# Designing a minibinder against an ArnR1-like winged helix protein

The target is an ArnR1-like winged helix-turn-helix domain-containing protein from Nitrosopumilus sp.

Target sequence: MANPSFERKGVVKIADNLLIKLFEETKGDECESIKIDDIYSRSIISSNSKDETGLKNNVIQHLNELGDITINPKRTEISITPEGISHYKILKRIREEVK

Starting binder, 92 residues: MNEKKKRFFKRVGQILSLVLEQETDPDKIIKKVADAAESMLEDYPSLSPEEKEEIRKLTKILLERVAEMLKQAPEEDHKDKAEDLVEDFIKQ

Structure prediction before any mutation:
Amino acid sequence: MANPSFERKGVVKIADNLLIKLFEETKGDECESIKIDDIYSRSIISSNSKDETGLKNNVIQHLNELGDITINPKRTEISITPEGISHYKILKRIREEVK
Amino acid sequence: MNEKKKRFFKRVGQILSLVLEQETDPDKIIKKVADAAESMLEDYPSLSPEEKEEIRKLTKILLERVAEMLKQAPEEDHKDKAEDLVEDFIKQ
């Protein structure tokens, strides 16, 4: 099972989807926060592995390290940052232009 | 390199990796990444004009190195070599 490269690719893909959903649900409002568990479940398609908690944490950490999100002190909610909004716009542009 | 620059170039690296999944023409790859980098830089009002100009110069240097790699390396190596180039660039 252990292809770490395959798992990292899944983290980045889920993270991109989550950023897009975060923008859409907050309408780009940096003050709006969404519960992590709620938005994460809407950002995955069907990957229900036993290591789901670790995958979720890796996705959130990836976005946090890029500066795309702000995590509240209790680590239960996230909000989008100005950098995340800029990143979202580029992701949407690239995805919409490729066929 | 400070944390804001590191984060900016980490994003550029992620964009480059995404474009490499979808484009094979080096000129198109470089143009798309350059346009995306400039768009993100213009949306950064917290950076001074001097900081933005420094980032533009660094971005040009990075993309020149990426363009050279795209011409010399086989396509199957492009993502891995691009990742290495960005990582090395951030460390300098």

Every structure and binding outcome here is a prediction drawn from a modeled interface, not a measurement.

## Round 1: Q22E

Q22E, in the binder's first helix, is expected to hurt. Gln22 rests against target Val98, and glutamate does the same, while binder Arg7 gains a hydrogen bond to the backbone of target Glu65. Glutamine and glutamate are nearly the same shape, so the cost may lie in bringing a negative charge beside a hydrophobic residue and near target Glu97. The starting sequence remains the working design.

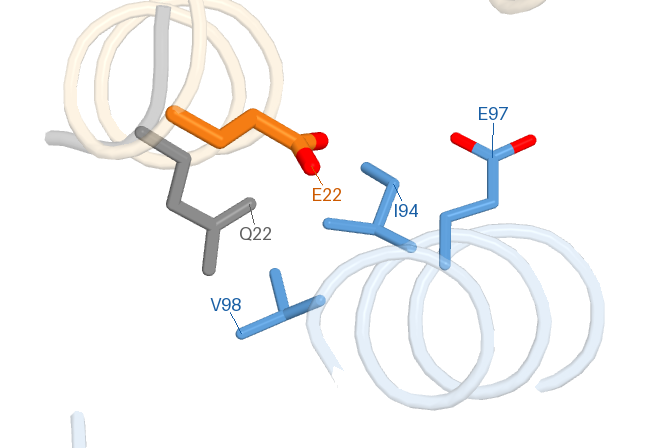
Q22E, with the old side chain in gray, the new one in orange, and target Ile94, Glu97 and Val98 in blue. Throughout, dashed lines are the polar contacts of just the one model drawn; the text follows the consensus of the predictions, so the two can differ.

## Round 2: R11N

The helix 1 substitution R11N is predicted to destabilize the complex severely. Arg11 forms a salt bridge with target Asp68, donates a hydrogen bond to the backbone of target Leu66, and lies against the target's Leu66, Glu83 and His87. With asparagine, the binder cannot be placed reliably. A short, neutral side chain probably cannot replace those interactions, and Arg11 stays.

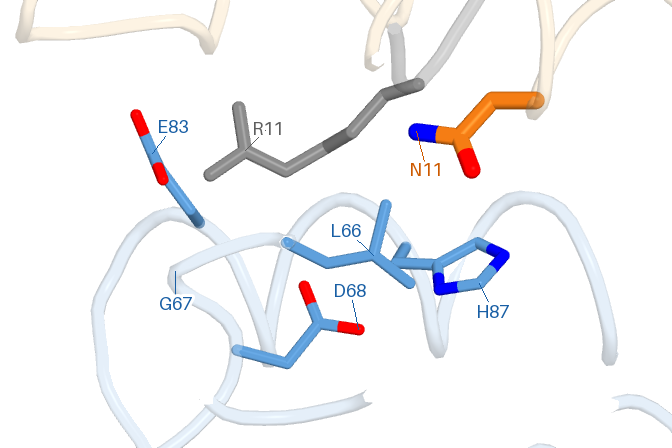
R11N beside target Leu66, Gly67, Asp68, Glu83 and His87.

## Round 3: A36V

With A36V in helix 2, the design is expected to be a much weaker binder. Ala36 touches target Ile90, but the valine variant has no dependable bound structure, so contacts cannot explain the loss. Valine branches close to the backbone, which suits helices poorly and may crowd this spot. The substitution is dropped.

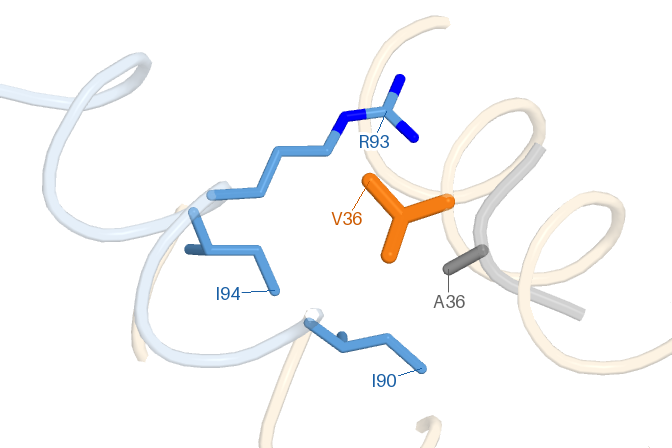
A36V with target Ile90, Arg93 and Ile94.

## Round 4: Q22S

Q22S is predicted to be harmless, with no clear gain. Serine keeps the contact that glutamine makes with target Val98. Taken with round 1, this suggests that binder position 22 tolerates a shorter side chain more readily than a negative one. The working design keeps Gln22.

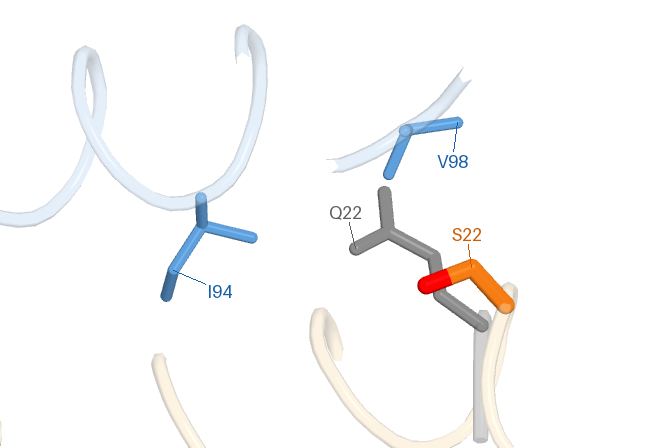
Q22S near target Ile94 and Val98.

## Round 5: R11K

R11K is predicted to stabilize the complex. Lysine preserves the salt bridge to target Asp68, the hydrogen bond to the target's Leu66 backbone and the contact with target His87. It gives up packing against that leucine but adds a salt bridge to target Glu83.

Binder Arg7 also pairs with that glutamate, and binder Pro45 settles against target Pro82 and Glu83. Lysine's compact charged tip may fit between the acidic residues better than arginine's broad one. R11K enters the working design.

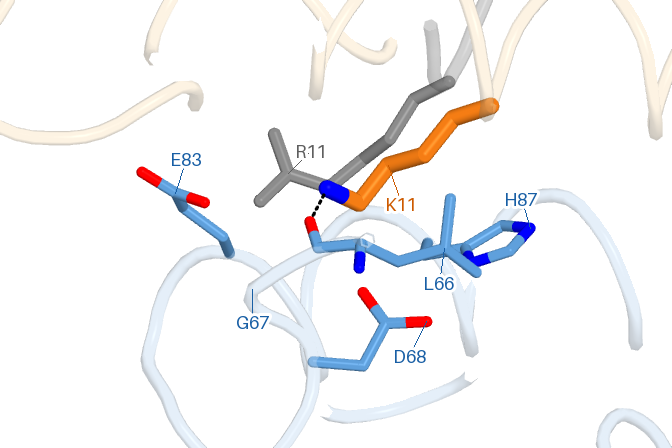
R11K among target Leu66, Gly67, Asp68, Glu83 and His87.

## Round 6: S46V

In the loop after helix 2, S46V is expected to help. Serine has no consistent partner on the target, whereas valine leans on target Glu83, plausibly covering the nonpolar stem of that side chain. Binder Asp80, in helix 4, also gains a hydrogen bond to target Ser5, so the benefit may not be purely local. The working design now carries R11K/S46V.

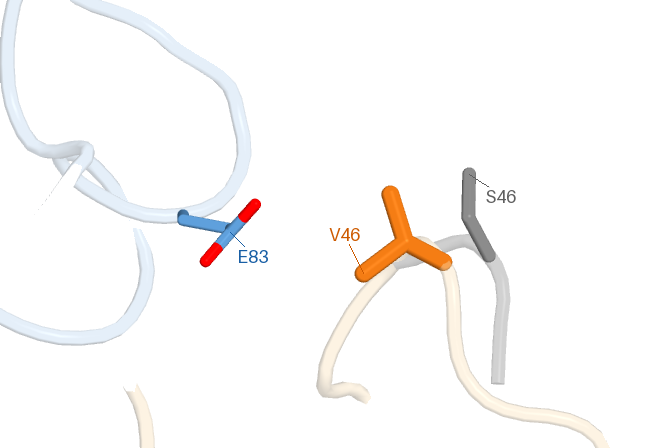
S46V next to target Glu83.

## Round 7: K11R

Restoring arginine with K11R is predicted to be very harmful. Arginine keeps the links to target Asp68 and the Leu66 backbone, but neither it nor binder Arg7 forms a salt bridge with target Glu83. Binder Gln14 and Met40 lose their respective contacts with target Leu66 and Ser86, though binder Ala36 gains one with target Ile90. This supports the inference that the shape of the positive group matters. Lys11 stays.

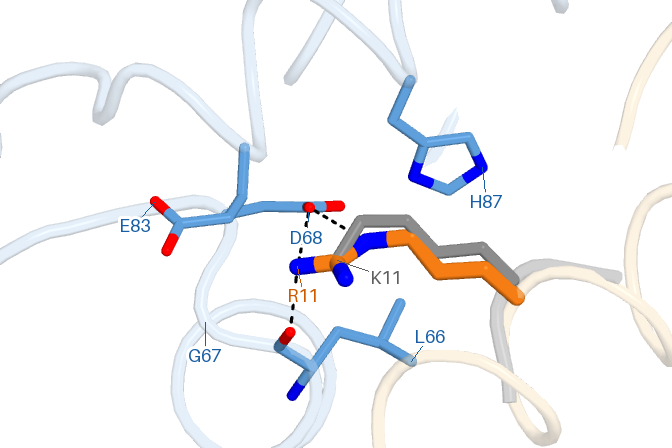
K11R with target Leu66, Gly67, Asp68, Glu83 and His87.

## Round 8: D80P

D80P, in helix 4, leaves predicted binding about the same. Proline loses aspartate's hydrogen bond to target Ser5, and the binder's own Glu83 and Glu87 lose their salt bridges to target Arg8. These polar links apparently add little, as is common where water competes for the same groups. The working design is unchanged.

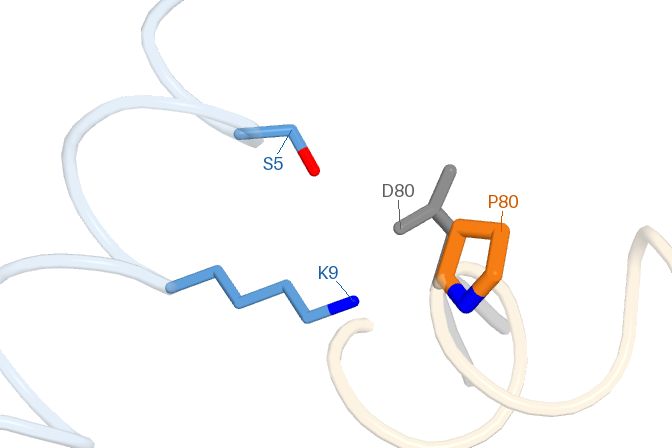
D80P near target Ser5 and Lys9.

## Round 9: K79E

The charge reversal K79E is expected to neither help nor hurt. Binder Lys79 sits close to target Lys9, and glutamate turns that like-charge pairing into a salt bridge. Meanwhile, binder Glu87 loses its bridge to target Arg8. The changes may cancel, or helix 4 may simply contribute little. Lys79 is retained.

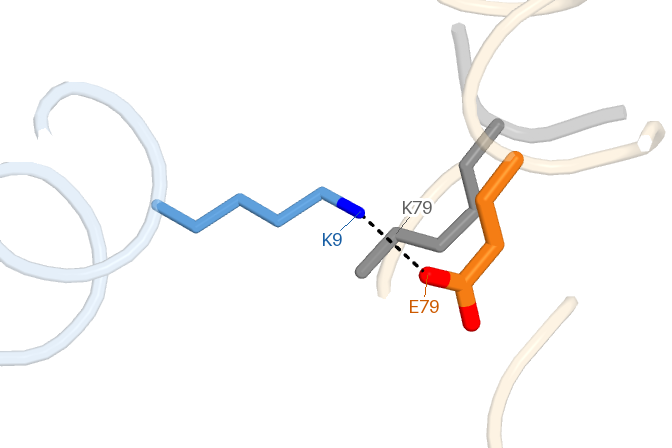
K79E beside target Lys9.

## Round 10: E83W

E83W, also in the binder's helix 4, is predicted to be neutral. Binder Glu83 forms a salt bridge with target Arg8; tryptophan lies against that arginine instead. Binder Lys79 gains contact with target Lys9, and binder Glu87 again loses its bridge. Very different side chains seem to serve about equally here, and the substitution is not carried forward.

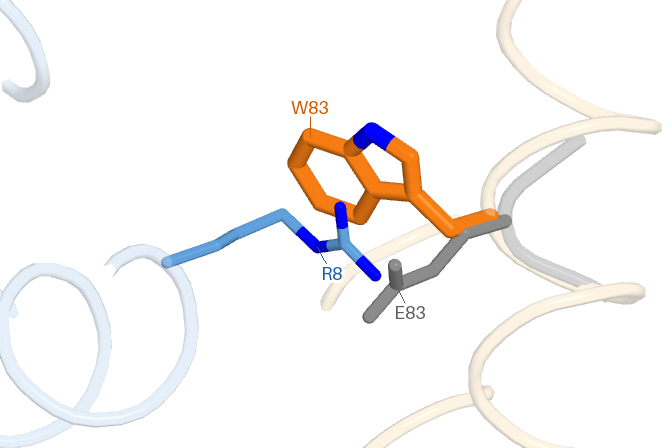
The binder's E83W with target Arg8.

## Round 11: Y44K

The loop substitution Y44K is predicted to destabilize the complex greatly. Tyr44 hydrogen-bonds to target Glu83 and rests against both it and target Ser86. Lysine offers only a salt bridge to that glutamate, while binder Arg7 and Lys11 lose theirs.

New contacts elsewhere, with target Glu65, Leu66 and Ile90, do not compensate. The lysine probably competes for an acid that already has partners while removing the ring's packing surface. Tyr44 stays.

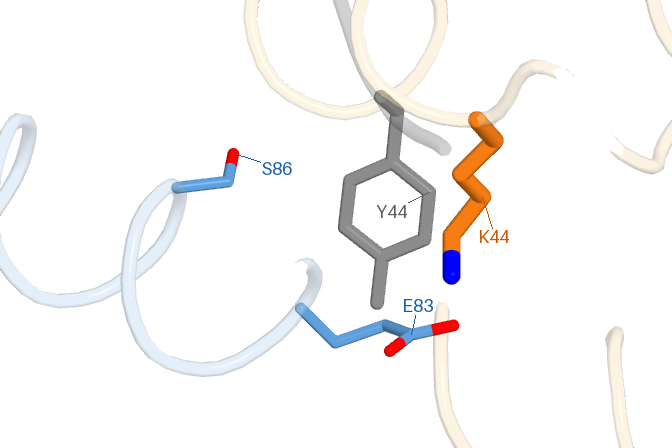
Y44K alongside target Glu83 and Ser86.

## Round 12: L18N

L18N, in helix 1, is predicted to be harmless. Leucine only grazes target Asp16, Leu91 and Ile94, and asparagine does likewise; the bridge from binder Glu87 to target Arg8 disappears. With so little of the leucine pressed against the target, there is presumably little hydrophobic contact to lose. The working design keeps Leu18.

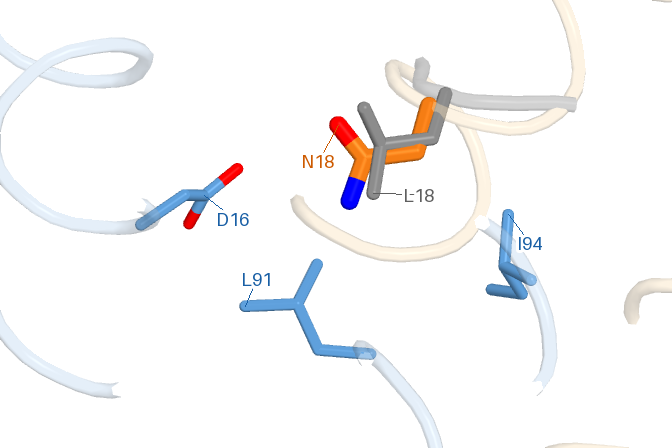
L18N with target Asp16, Leu91 and Ile94.

## Round 13: P45R

A much weaker binder is expected from P45R. In the binder's loop, Pro45 fits against target Pro82 and Glu83. Arginine keeps the first contact and reaches target Glu30 for a salt bridge, but binder Arg7 and Lys11 lose their bridges to target Glu83.

As in round 11, a new ion pair comes at the expense of existing ones. Proline's rigidity may hold the loop in a shape that supports them, and Pro45 remains.

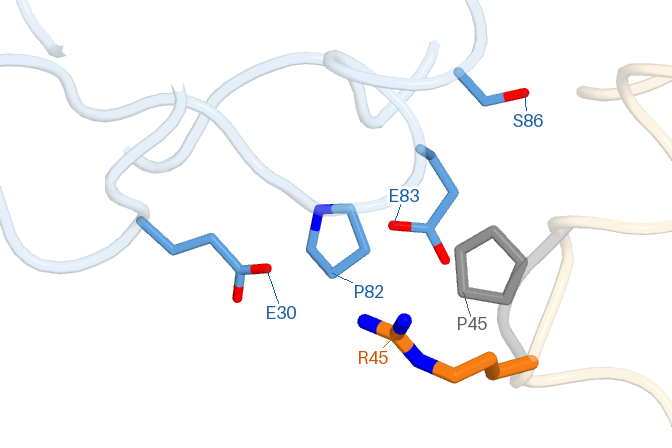
P45R amid target Glu30, Pro82, Glu83 and Ser86.

## Round 14: K11N

K11N is expected to hurt badly. Lys11 links target Asp68, Glu83 and the Leu66 backbone, and with asparagine no trustworthy bound arrangement emerges. The result echoes round 2 and suggests that this position needs both reach and positive charge. The working design stays at R11K/S46V.

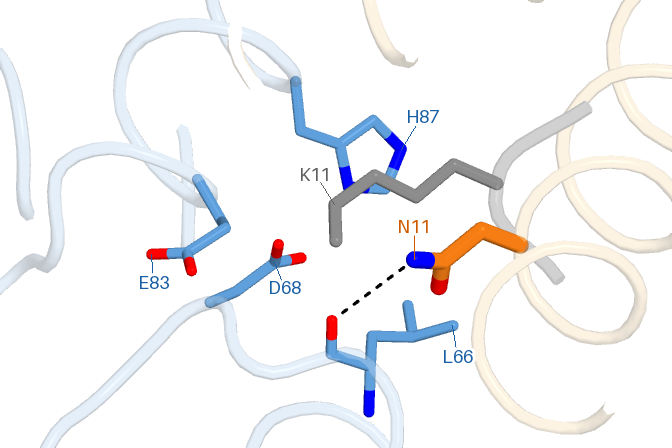
K11N beside target Leu66, Asp68, Glu83 and His87.

## Round 15: A36F

A36F is predicted to be helpful. In the working design, Ala36 only brushes target Ile90, whereas phenylalanine spreads across Ile90, Arg93, Ile94 and Glu97 on one face of a target helix. The gain comes despite binder Gln14 and Met40 losing contact with target Leu66 and Ser86, respectively.

Valine fares poorly here in round 3, so hydrophobicity alone is not the explanation. Phenylalanine branches farther from the backbone, which likely suits the helix better and carries its ring to a surface valine cannot reach. A36F joins the working design.

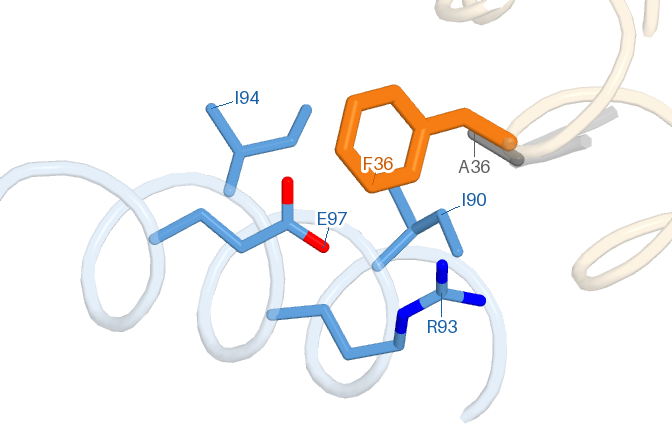
A36F with target Ile90, Arg93, Ile94 and Glu97.

## Round 16: I15N

In helix 1, I15N is predicted to be strongly harmful. Ile15 nestles against target Ile90 and Ile94, while asparagine touches only the latter. A polar amide on this hydrophobic patch probably sheds water without finding replacement hydrogen bonds, a cost it would largely avoid at the loosely engaged binder position 18. Ile15 is kept.

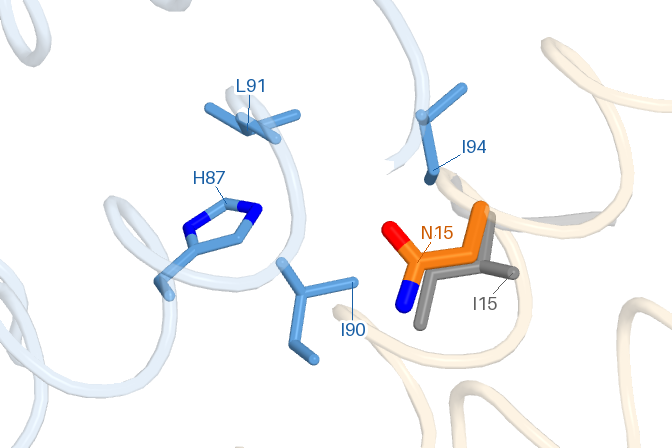
I15N near target His87, Ile90, Leu91 and Ile94.

## Round 17: S39E

S39E, in helix 2, is expected to make little difference. Serine's hydrogen bond to target Arg93 gives way to a salt bridge, with added packing against target Ile90 and Arg93. The cost of desolvating and ordering a longer, charged side chain may offset these contacts. Ser39 stays.

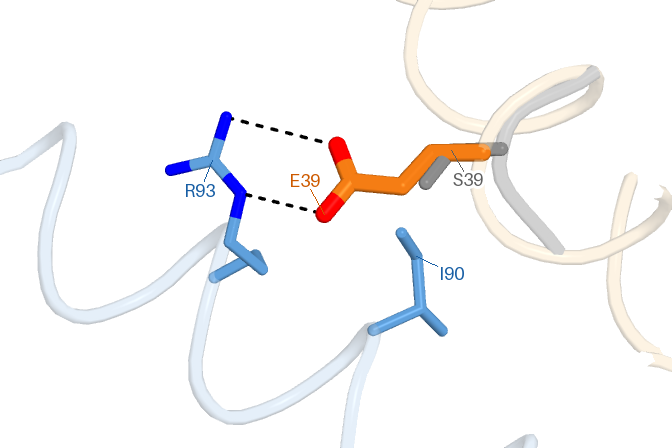
S39E beside target Ile90 and Arg93.

## The resulting design

The best design is R11K/S46V/A36F. It is expected to be a much stronger binder than the starting sequence, and its interface is modeled with confidence.

Final sequence: MNEKKKRFFKKVGQILSLVLEQETDPDKIIKKVADFAESMLEDYPVLSPEEKEEIRKLTKILLERVAEMLKQAPEEDHKDKAEDLVEDFIKQ

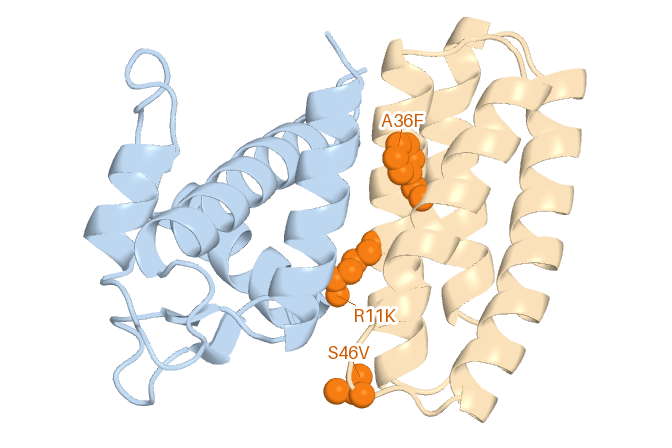
The final complex, with the target in pale blue, the binder in pale orange, and the side chains changed by R11K/S46V/A36F as orange spheres.

## What this target wants from a binder

The predictions favor lysine at binder position 11, where it reaches target Asp68 and the Leu66 backbone. Arginine does less well, and asparagine very poorly. The lysine's bridge to target Glu83 is not evident in the final model, although the one from binder Arg7 persists. Around that same glutamate, the favored binder loop has aromatic Tyr44, rigid Pro45 and small, hydrophobic Val46. Positive replacements at 44 and 45 are predicted to be costly even though each makes a salt bridge.

Against the hydrophobic patch at target Ile90 and Ile94, the predictions favor nonpolar isoleucine at binder position 15 and a phenylalanine ring at 36. They argue against asparagine at 15, valine at 36 and, farther along, glutamate at 22.

The substitutions tried at binder positions 18, 39, 79, 80 and 83 barely change predicted binding, as does serine at 22. Overall, the models favor covering the hydrophobic patch and preserving the network around target Asp68 and Glu83 over adding salt bridges elsewhere.